Changing a minibinder against a DUF6194 domain-containing protein

The target is a DUF6194 domain-containing protein from Bacteroidota, and the binder is a 63-residue minibinder with three helices. None of these binders was made or assayed; all structures and binding effects are predictions.

Target sequence: MSIEEITAYISSSFEDVNVTEANNDLFFFYREEKMMPFATIVTSDNDFDNASQLNRKGFFRLNIGIDKTNFITEFNDIELKKGIGAYLNSGLDFSVENVLMPHPVYCAMYWVCIVNPHKENMLKLKPHLDVAYSIAVKRQNKA

Starting design: MTAKEEFEEVKKKVNGFSNNKEKKKFLRSLMDELFDRVDDDDDDDPIFELLQFIFFYLHFKFR

Predicted complex (target, then binder):
């Protein structure tokens, strides 16, 4: 799927989604939230987030901020590790297309990701998007 | 102190560094320290919320 198709899918699937662009990356916020997106699309590597090799033509990564319970359910055969980039030496190939995996840098925050997702995988991604969206709604409703 | 109030103090400390390399180094070191303190079984742990604030700040400001 293209970035435009994924953006349209998320914006039509959930109420009150605001999309912000910064440095060619997209950030999906609930309502007036400005600090904590529930999903992002990144299009390039940087000095600490480069395991997905996004500097290939037409490559991007969809990132989704879920919770511990859903993260463990999705990755029940992987030992949880703490710290930024804890999975970089895990033997996982973070550059593979269309494979849902722990976020290479922010998995300790229960972020998951997929490089260049295919349309048929949106059925697997929707439950994670639902979780991320519901977290954002709950955070907005707190005092 | 709330996580948001602690994050405002973190931003003040970050502004004391002269370049982005030192700012990123401070933020990454602080996140590692907070991961050692966070209670993984407490969904309402303010340390986890502070980690989220720092994570997004690092991503937005210092990519």
């Amino acid at each position: 799927m293209s970035i435009e198709e994924i953006t349209a899918y998320i914006s039509s699937s959930f109420e009150d989604v605001n999309v912000t662009e910064a440095n060619n990356d997209l950030f999906f916020f609930y309502r007036e939230e400005k600090m904590m997106p529930f999903a992002t699309i990144v299009t390039s590597d940087n000095d600490f987030d480069n395991a997905s090799q996004l500097n290939r033509k037409g490559f991007f990564r969809l990132n989704i901020g879920i919770d511990k319970t859903n993260f463990i359910t999705e990755f029940n055969d992987i030992e949880l590790k703490k710290g930024i980039g804890a999975y970089l030496n895990s033997g996982l190939d973070f550059s593979v297309e269309n494979v849902l995996m722990p976020h290479p840098v922010y998995c300790a925050m229960y972020w998951v990701c997929i490089v260049n997702p295919h349309k048929e995988n949106m059925l697997k991604l929707k439950p994670h998007l639902d979780v991320a969206y519901s977290i954002a709604v709950k955070r907005q409703n707190k005092a | 102190m709330t996580a948001k109030e602690e994050f405002e103090e973190v931003k003040k400390k970050v502004n004391g560094f002269s370049n982005n390399k030192e700012k990123k180094k401070f933020l990454r070191s602080l996140m590692d320290e907070l991961f050692d303190r966070v209670d993984d079984d407490d969904d309402d742990d303010p340390i986890f919320e502070l980690l989220q604030f720092i994570f997004f700040y690092l991503h937005f400001k210092f990519r």

The starting design lays helix 3 across an aromatic, methionine-rich surface. Binder F48, Q52, F53 and F55 cover target M35, M36, Y106, M109, Y110 and W111, while binder F56, H59 and F60 gather around target F27. Helix 2 rests against target F48 and I84 and their neighbors. In the loop between these helices, binder D40, D41 and D44 pair with target K82, K68 and K142, respectively, and the binder's terminal R63 forms a salt bridge with target D25.

Each mutant is made from and compared with the working design, meaning the best design so far. Changes always refer to binder residues.

1. The predicted affinity class for D44N is unaltered. Replacing this loop aspartate with a neutral amide removes the salt bridge to target K142 and leaves no stable contact. Elsewhere, binder E49 pairs with target R139 and binder M31 meets target Y106, so the lost bridge may be either dispensable or compensated. The starting design remains the working design.

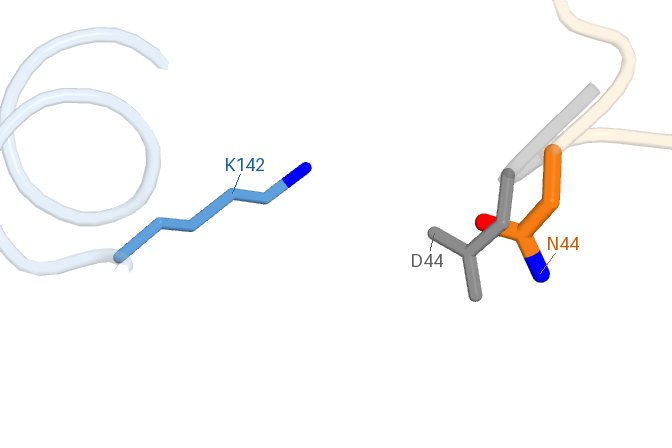
D44N beside target K142, with the old side chain in gray, the new one in orange and the target in blue. Throughout, dashed lines are the polar contacts of just the one model drawn; some don't hold up in repeat predictions, and the text doesn't count them.

2. The computed effect of M31A on binding is essentially null. The methionine in helix 2 rests on target I84, which the much shorter alanine only grazes. That hydrophobic contact seems to contribute little here, and the working design keeps M31.

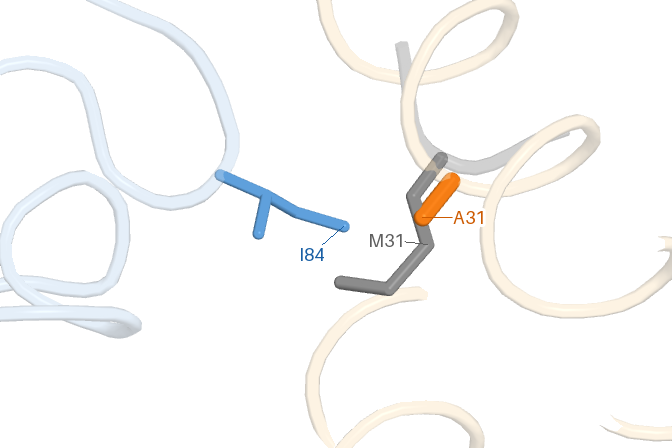
M31A beside target I84.

3. F56Y is predicted to render the binder neither more nor less potent at binding the target. The phenylalanine in helix 3 sits among target F27, F29, M35 and P37. Tyrosine, with its added hydroxyl, keeps M35 and P37 but loses the target's aromatic rings. The contacts do not explain why this costs so little. The change is not kept.

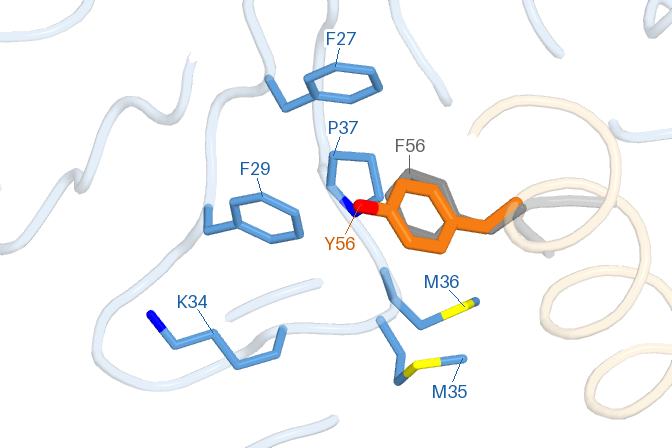
F56Y among target F27, F29, M35 and P37.

4. Binding-wise, the H59D variant is predicted to be improved. The histidine in helix 3 lies against target F27, whereas aspartate only brushes target F27 and Y106. Binder Q52 gains a hydrogen bond to target W111, although binder L58 eases off target F48 and binder R63 approaches the like-charged target R61. The smaller side chain may let the helix settle more favorably. H59D enters the working design.

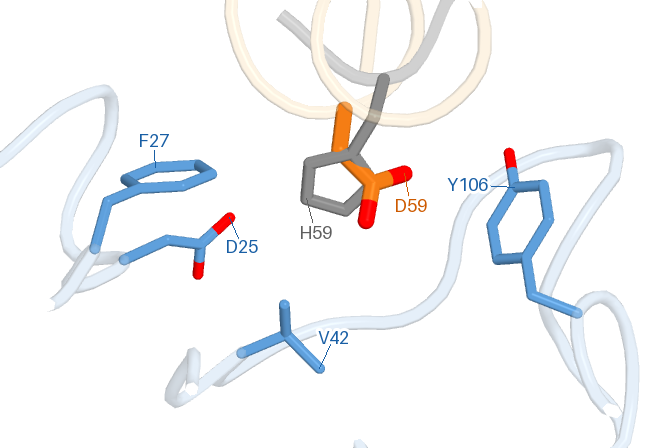
H59D near target D25, F27, V42 and Y106.

5. Our model suggests that R28F+D43P enhances recognition of the target. In helix 2, arginine forms a salt bridge with target D47 and leans on target F48; phenylalanine gives up the bridge and spans target F48 and I84, a nonpolar patch suited to a ring. Binder D59 also gains a hydrogen bond to target Y106. Loop position 43 has no lasting contact before or after, though proline may stiffen the loop. Neither change can be credited alone, and both are carried forward.

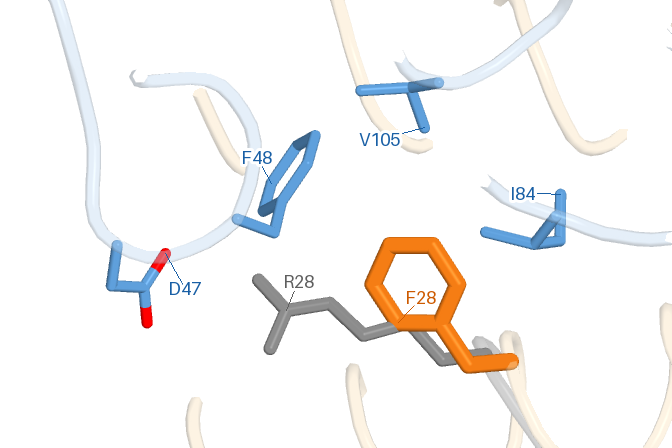
R28F near target D47, F48, I84 and V105.

6. In the F60V variant, predicted recognition of the target is poorer. Near the end of helix 3, phenylalanine covers T20, A22 and F27 on the target's strands. Of these, valine reaches only F27, and a new backbone hydrogen bond to target N23 apparently cannot make up for the missing ring. F60 stays.

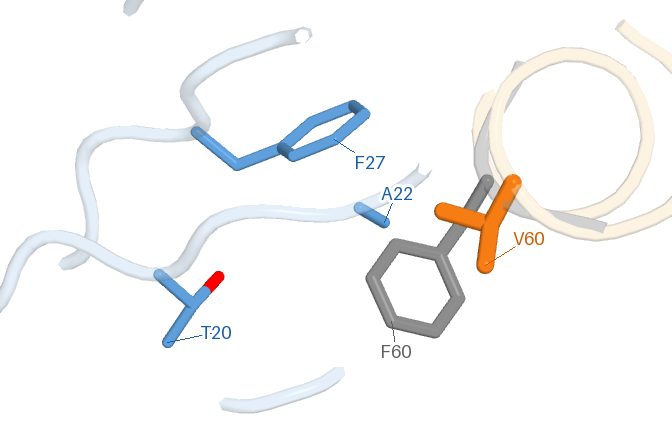
F60V against target T20, A22 and F27.

7. Predicted affinity for F53W is compromised. Both rings at this helix 3 position contact target M35 and M36, but tryptophan loses target R139. Binder F7 and F56 also come away from target M35, and binder D40 loses its salt bridge to target K68. The larger indole may disturb its neighbors' packing around the methionine. The mutant is set aside.

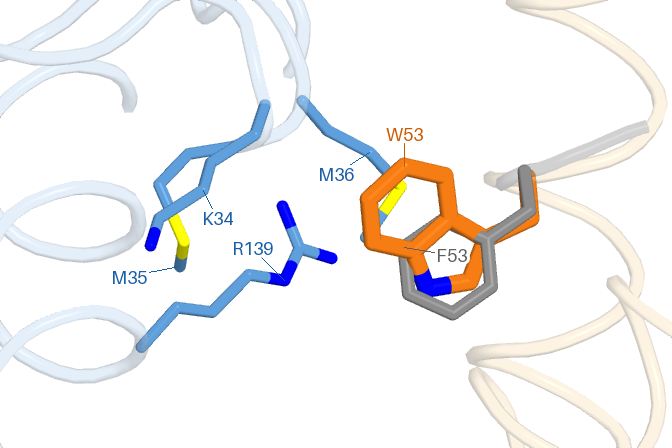
F53W near target K34, M35, M36 and R139.

8. The modelled effect of E9I+R63K on binding is neutral. Position 9 in helix 1 makes no sustained contact with either side chain. At the terminus, arginine bridges target D25 and D49; lysine keeps the D25 bridge and hydrogen-bonds to target S44, but loses target D49 and V42. It also avoids the close approach to target R61, which may offset those losses. Neither change is adopted.

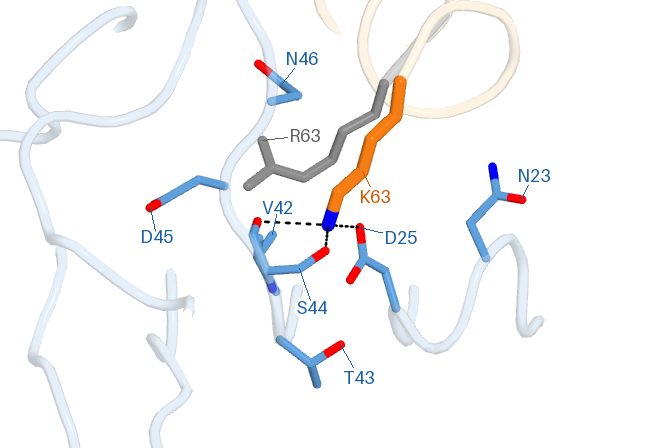
R63K near target D25, V42, S44 and N46.

9. F48Y+E49V is expected to render the binder less potent at binding the target. At binder position 48 in helix 3, tyrosine gains a hydrogen bond to the backbone of target M109 but loses the phenylalanine's contact with target Y110. Next door, valine trades the glutamate's salt bridge with target R139 for contact with target M36. Either loss could be responsible, and the working design is unchanged.

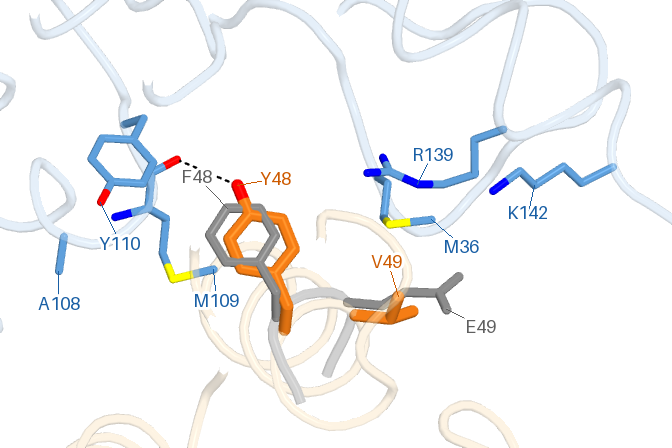
F48Y+E49V near target M36, M109, Y110 and R139.

10. Binding-wise, the D44H+L51Y variant is predicted to be severely impaired. The loop aspartate only skims target K142, while histidine lies along target I135, K138, R139 and K142. In helix 3, tyrosine adds target A108 to the leucine's contact with target M109. However, binder M31 and F35 both lose target M109, and F35 also loses target I84. The added bulk may displace helix 2, so new contacts need to be weighed against those they disrupt. Both changes are dropped.

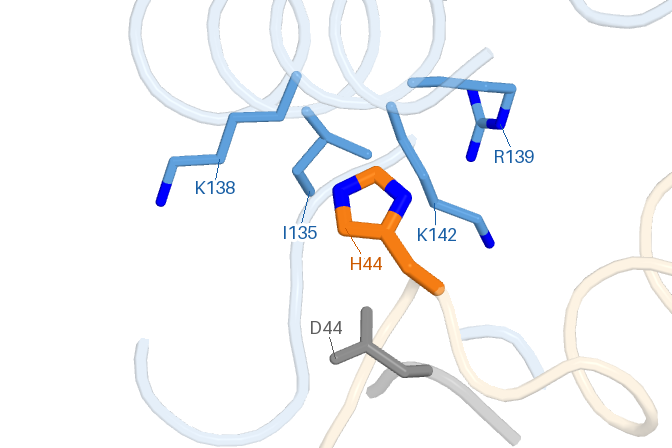
D44H alongside target I135, K138, R139 and K142.

11. Our model suggests that D44P+L58Y greatly hinders recognition of the target. Proline removes the loop's faint contact with target K142. In helix 3, leucine only grazes target F48 and Y106, while tyrosine presses on that phenylalanine. Binder K24 loses target F48, and binder M31 loses target Y106 and M109. Crowding by the ring or a loop distorted by proline could each unsettle helix 2. The pair is not kept.

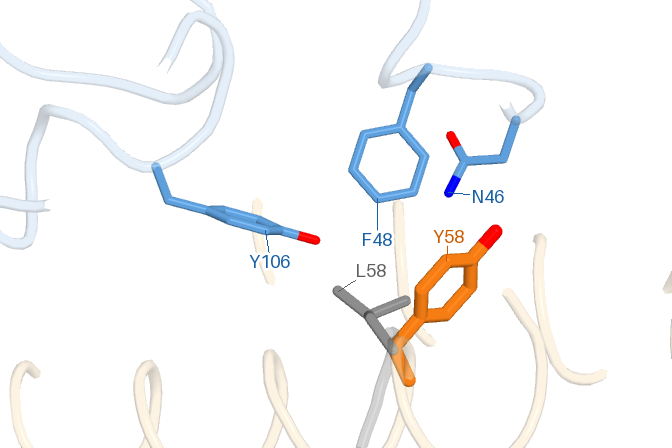
L58Y near target N46, F48 and Y106.

12. In the F56N+D59H variant, modelled recognition of the target is far poorer. The small, polar asparagine hydrogen-bonds to the backbone of target M35 but abandons target F27, F29 and P37, which the phenylalanine covers. Restoring histidine at binder position 59 removes the hydrogen bond to target Y106. Undoing the change from mutant 4 probably accounts for some of the decline, and losing the ring may add to it. F56 and D59 stay.

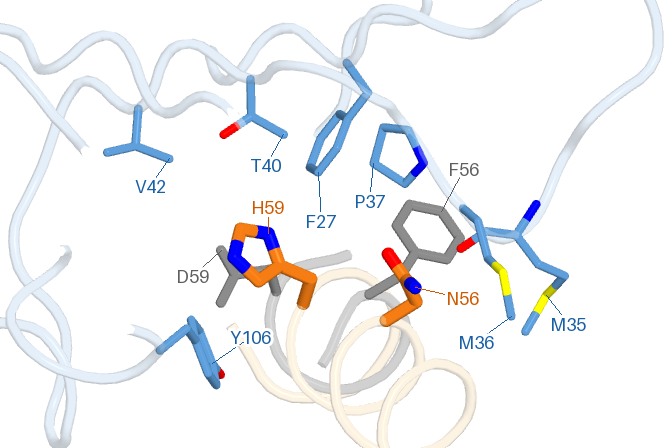
F56N+D59H near target F27, M35, M36, P37 and Y106.

13. Computed affinity for F7V+L58F is heavily compromised. In helix 1, valine scarcely reaches target M35, on which the original ring rests. The new phenylalanine at binder position 58 engages target F48, while binder K24 and M31 lose the same contacts as in mutant 11. The repetition suggests that a ring here competes with helix 2, although neither mutant isolates it. The working design stands.

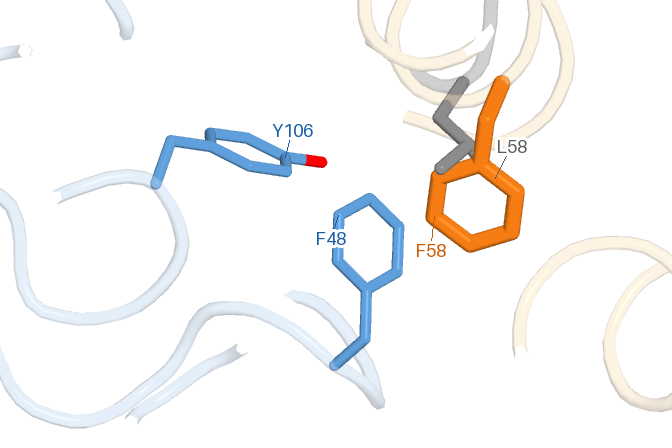
L58F beside target F48 and Y106.

14. The predicted effect of F35V+F62Y on binding is favorable. In helix 2, phenylalanine contacts target G83, I84, A108 and M109. Valine keeps I84 and A108 and settles against target K82, adding a backbone hydrogen bond to it, while binder F28 gains target V105. Binder position 62 only brushes target F48 with either ring. A compact residue at 35 may fit this target loop better, but the two effects are not separated. Both changes join the working design.

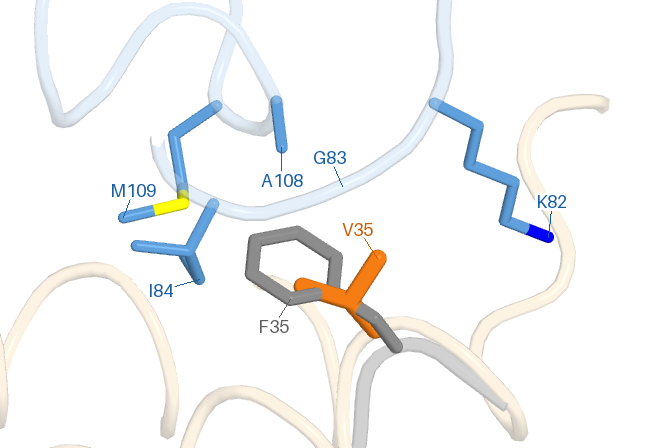
F35V among target K82, G83, I84, A108 and M109.

15. L51I+R63K is predicted to render the binder less potent at binding the target. Isoleucine preserves the leucine's contact with target M109, while lysine again loses the arginine's reach to target D49 and V42. Along helix 3, binder F55 slips off target M109 and binder D59 sits less closely against target Y106. The shorter cation, the beta-branched isoleucine or both may be responsible. Neither is retained.

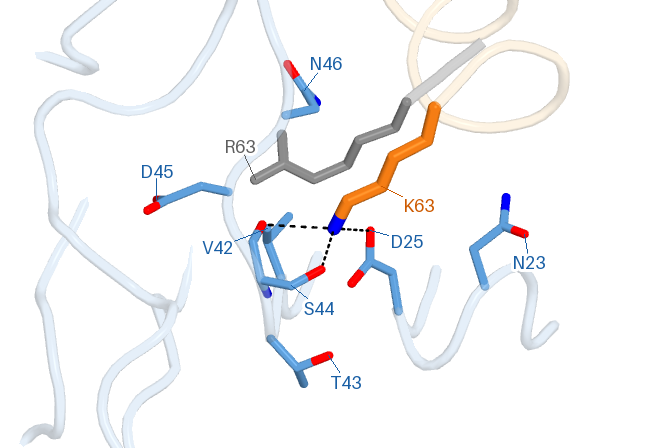
R63K beside target D25, V42, S44 and N46.

16. Binding-wise, the F53W variant of the current working design is predicted to be impaired. Tryptophan keeps target M35 and M36 and adds target K34, and new hydrogen bonds appear elsewhere. Yet binder F7 loses target M35, as in mutant 7, which supports the idea that the indole intrudes on neighboring packing. F53 remains.

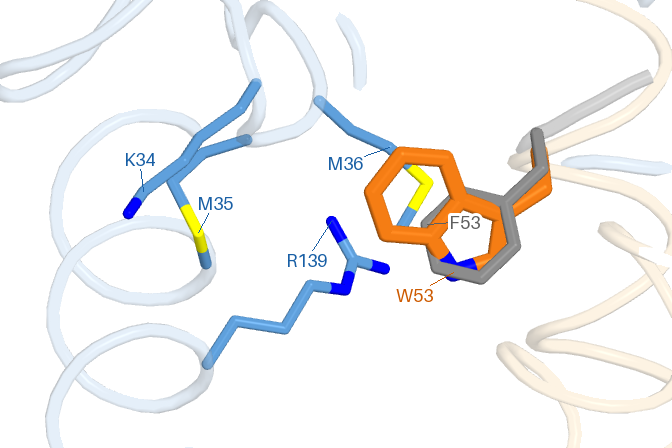
F53W beside target K34, M35, M36 and R139.

17. Our model suggests that K25Q+R63K hinders recognition of the target. Binder position 25 in helix 2 has no persistent contact as lysine or glutamine. The terminal lysine holds target D25 and S44 but lacks the arginine's contacts with target D49 and V42. Arginine's broad guanidinium group may suit this acidic site better, although mutant 8 shows that any cost depends on the accompanying sequence. The mutant is discarded.

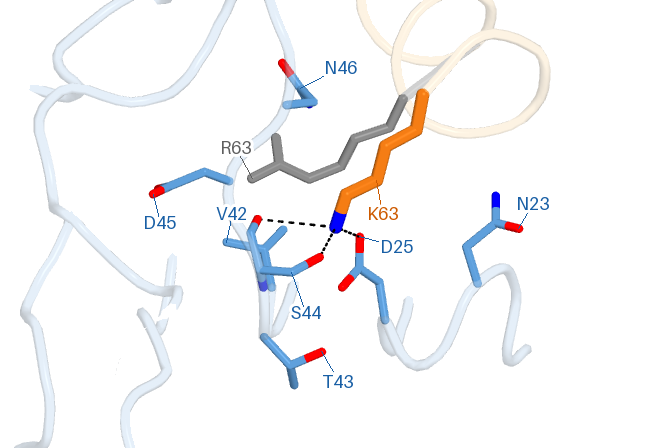
R63K with target D25, V42, S44 and N46.

18. In the F55Y variant, predicted recognition of the target is intact. The helix 3 ring stays against target Y106 and W111 but loses target M109, and binder D59 comes near the like-charged target D49. The site appears to tolerate a hydroxyl without rewarding it, so the working design keeps F55.

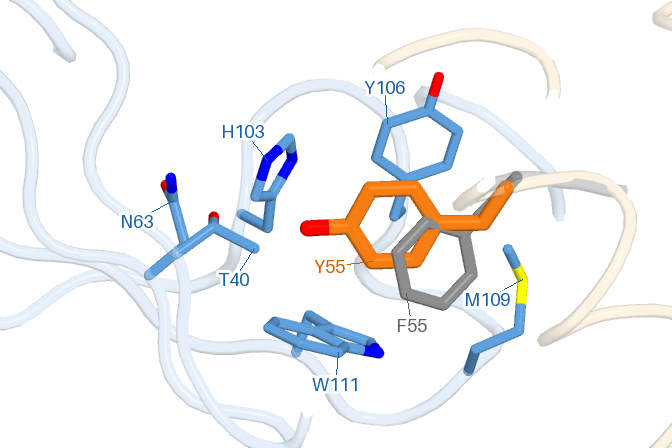
F55Y among target Y106, M109 and W111.

19. Expected affinity for L58V+F60I is severely compromised. Valine meets target F48 more closely than leucine does, while isoleucine keeps target F27 but loses the phenylalanine's reach to target T20 and A22. Binder F56 also leaves target F27 and F29, and binder Q52 loses its hydrogen bond to target W111. The missing ring recalls mutant 6, and two beta-branched residues may also shift helix 3. Neither change is carried forward.

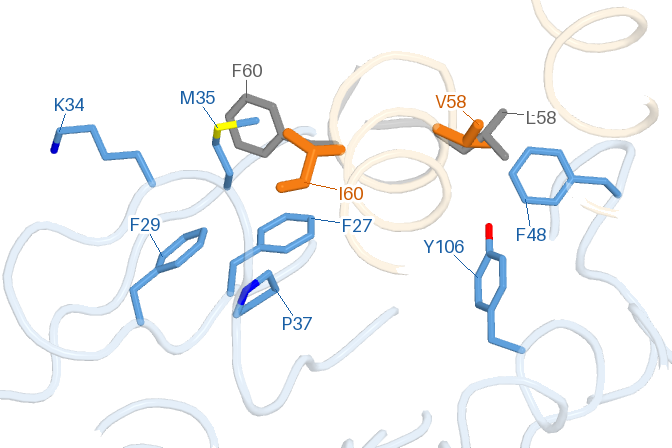
L58V+F60I near target F27, F29, F48 and Y106.

The best design overall is mutant 14, which carries R28F+F35V+D43P+H59D+F62Y and is predicted to bind far better than the starting design, with a confidently modelled interface.

Final design: MTAKEEFEEVKKKVNGFSNNKEKKKFLFSLMDELVDRVDDDDPDDPIFELLQFIFFYLDFKYR

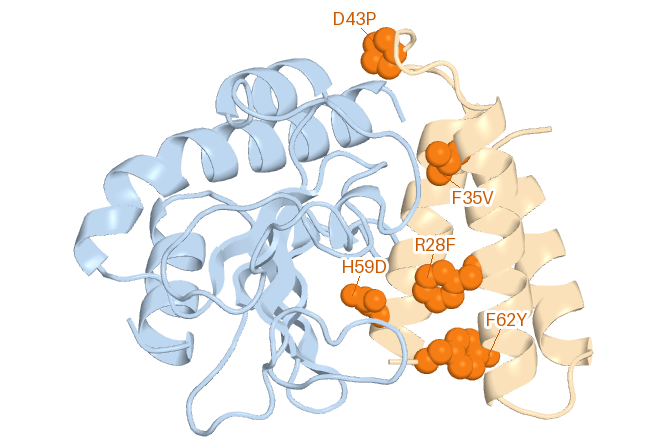
The final complex, with the target in pale blue, the binder in pale orange and the side chains that differ from the start as orange spheres.

The predictions favor a binder whose helix 3 presents well-sized aromatic rings to the target's nonpolar surface. Binder position 60 does best with phenylalanine over target T20, A22 and F27, and position 53 prefers phenylalanine to tryptophan beside target M35 and M36. Binder positions 55 and 56 each accept phenylalanine or tyrosine. Among these rings, aspartate is preferred to histidine at 59, the only gain traced to a single change. In the final design it hydrogen-bonds to target Y106, as binder Q52 does to target W111.

Around this core, the evidence comes mostly from paired changes. It favors phenylalanine at binder position 28 against target F48, I84 and V105, together with proline at 43, and valine at 35 against target K82, I84 and A108, together with tyrosine at 62. It also supports keeping binder F48 on target M109 and Y110, binder E49 opposite target R139, and binder R63 between target D25 and D49. The binder's M31 side chain and D44 charge appear less important, at least in the starting design.

The predictions disfavor beta-branched aliphatic residues at binder position 60 and tryptophan at 53. Asparagine at 56, histidine or proline at 44, and replacements for the leucines at 51 and 58 also call for caution, though each appears only alongside another change. Above all, this target seems to favor side chains that let helices 2 and 3 sit against it together over bulkier ones that gain contacts at a neighbor's expense.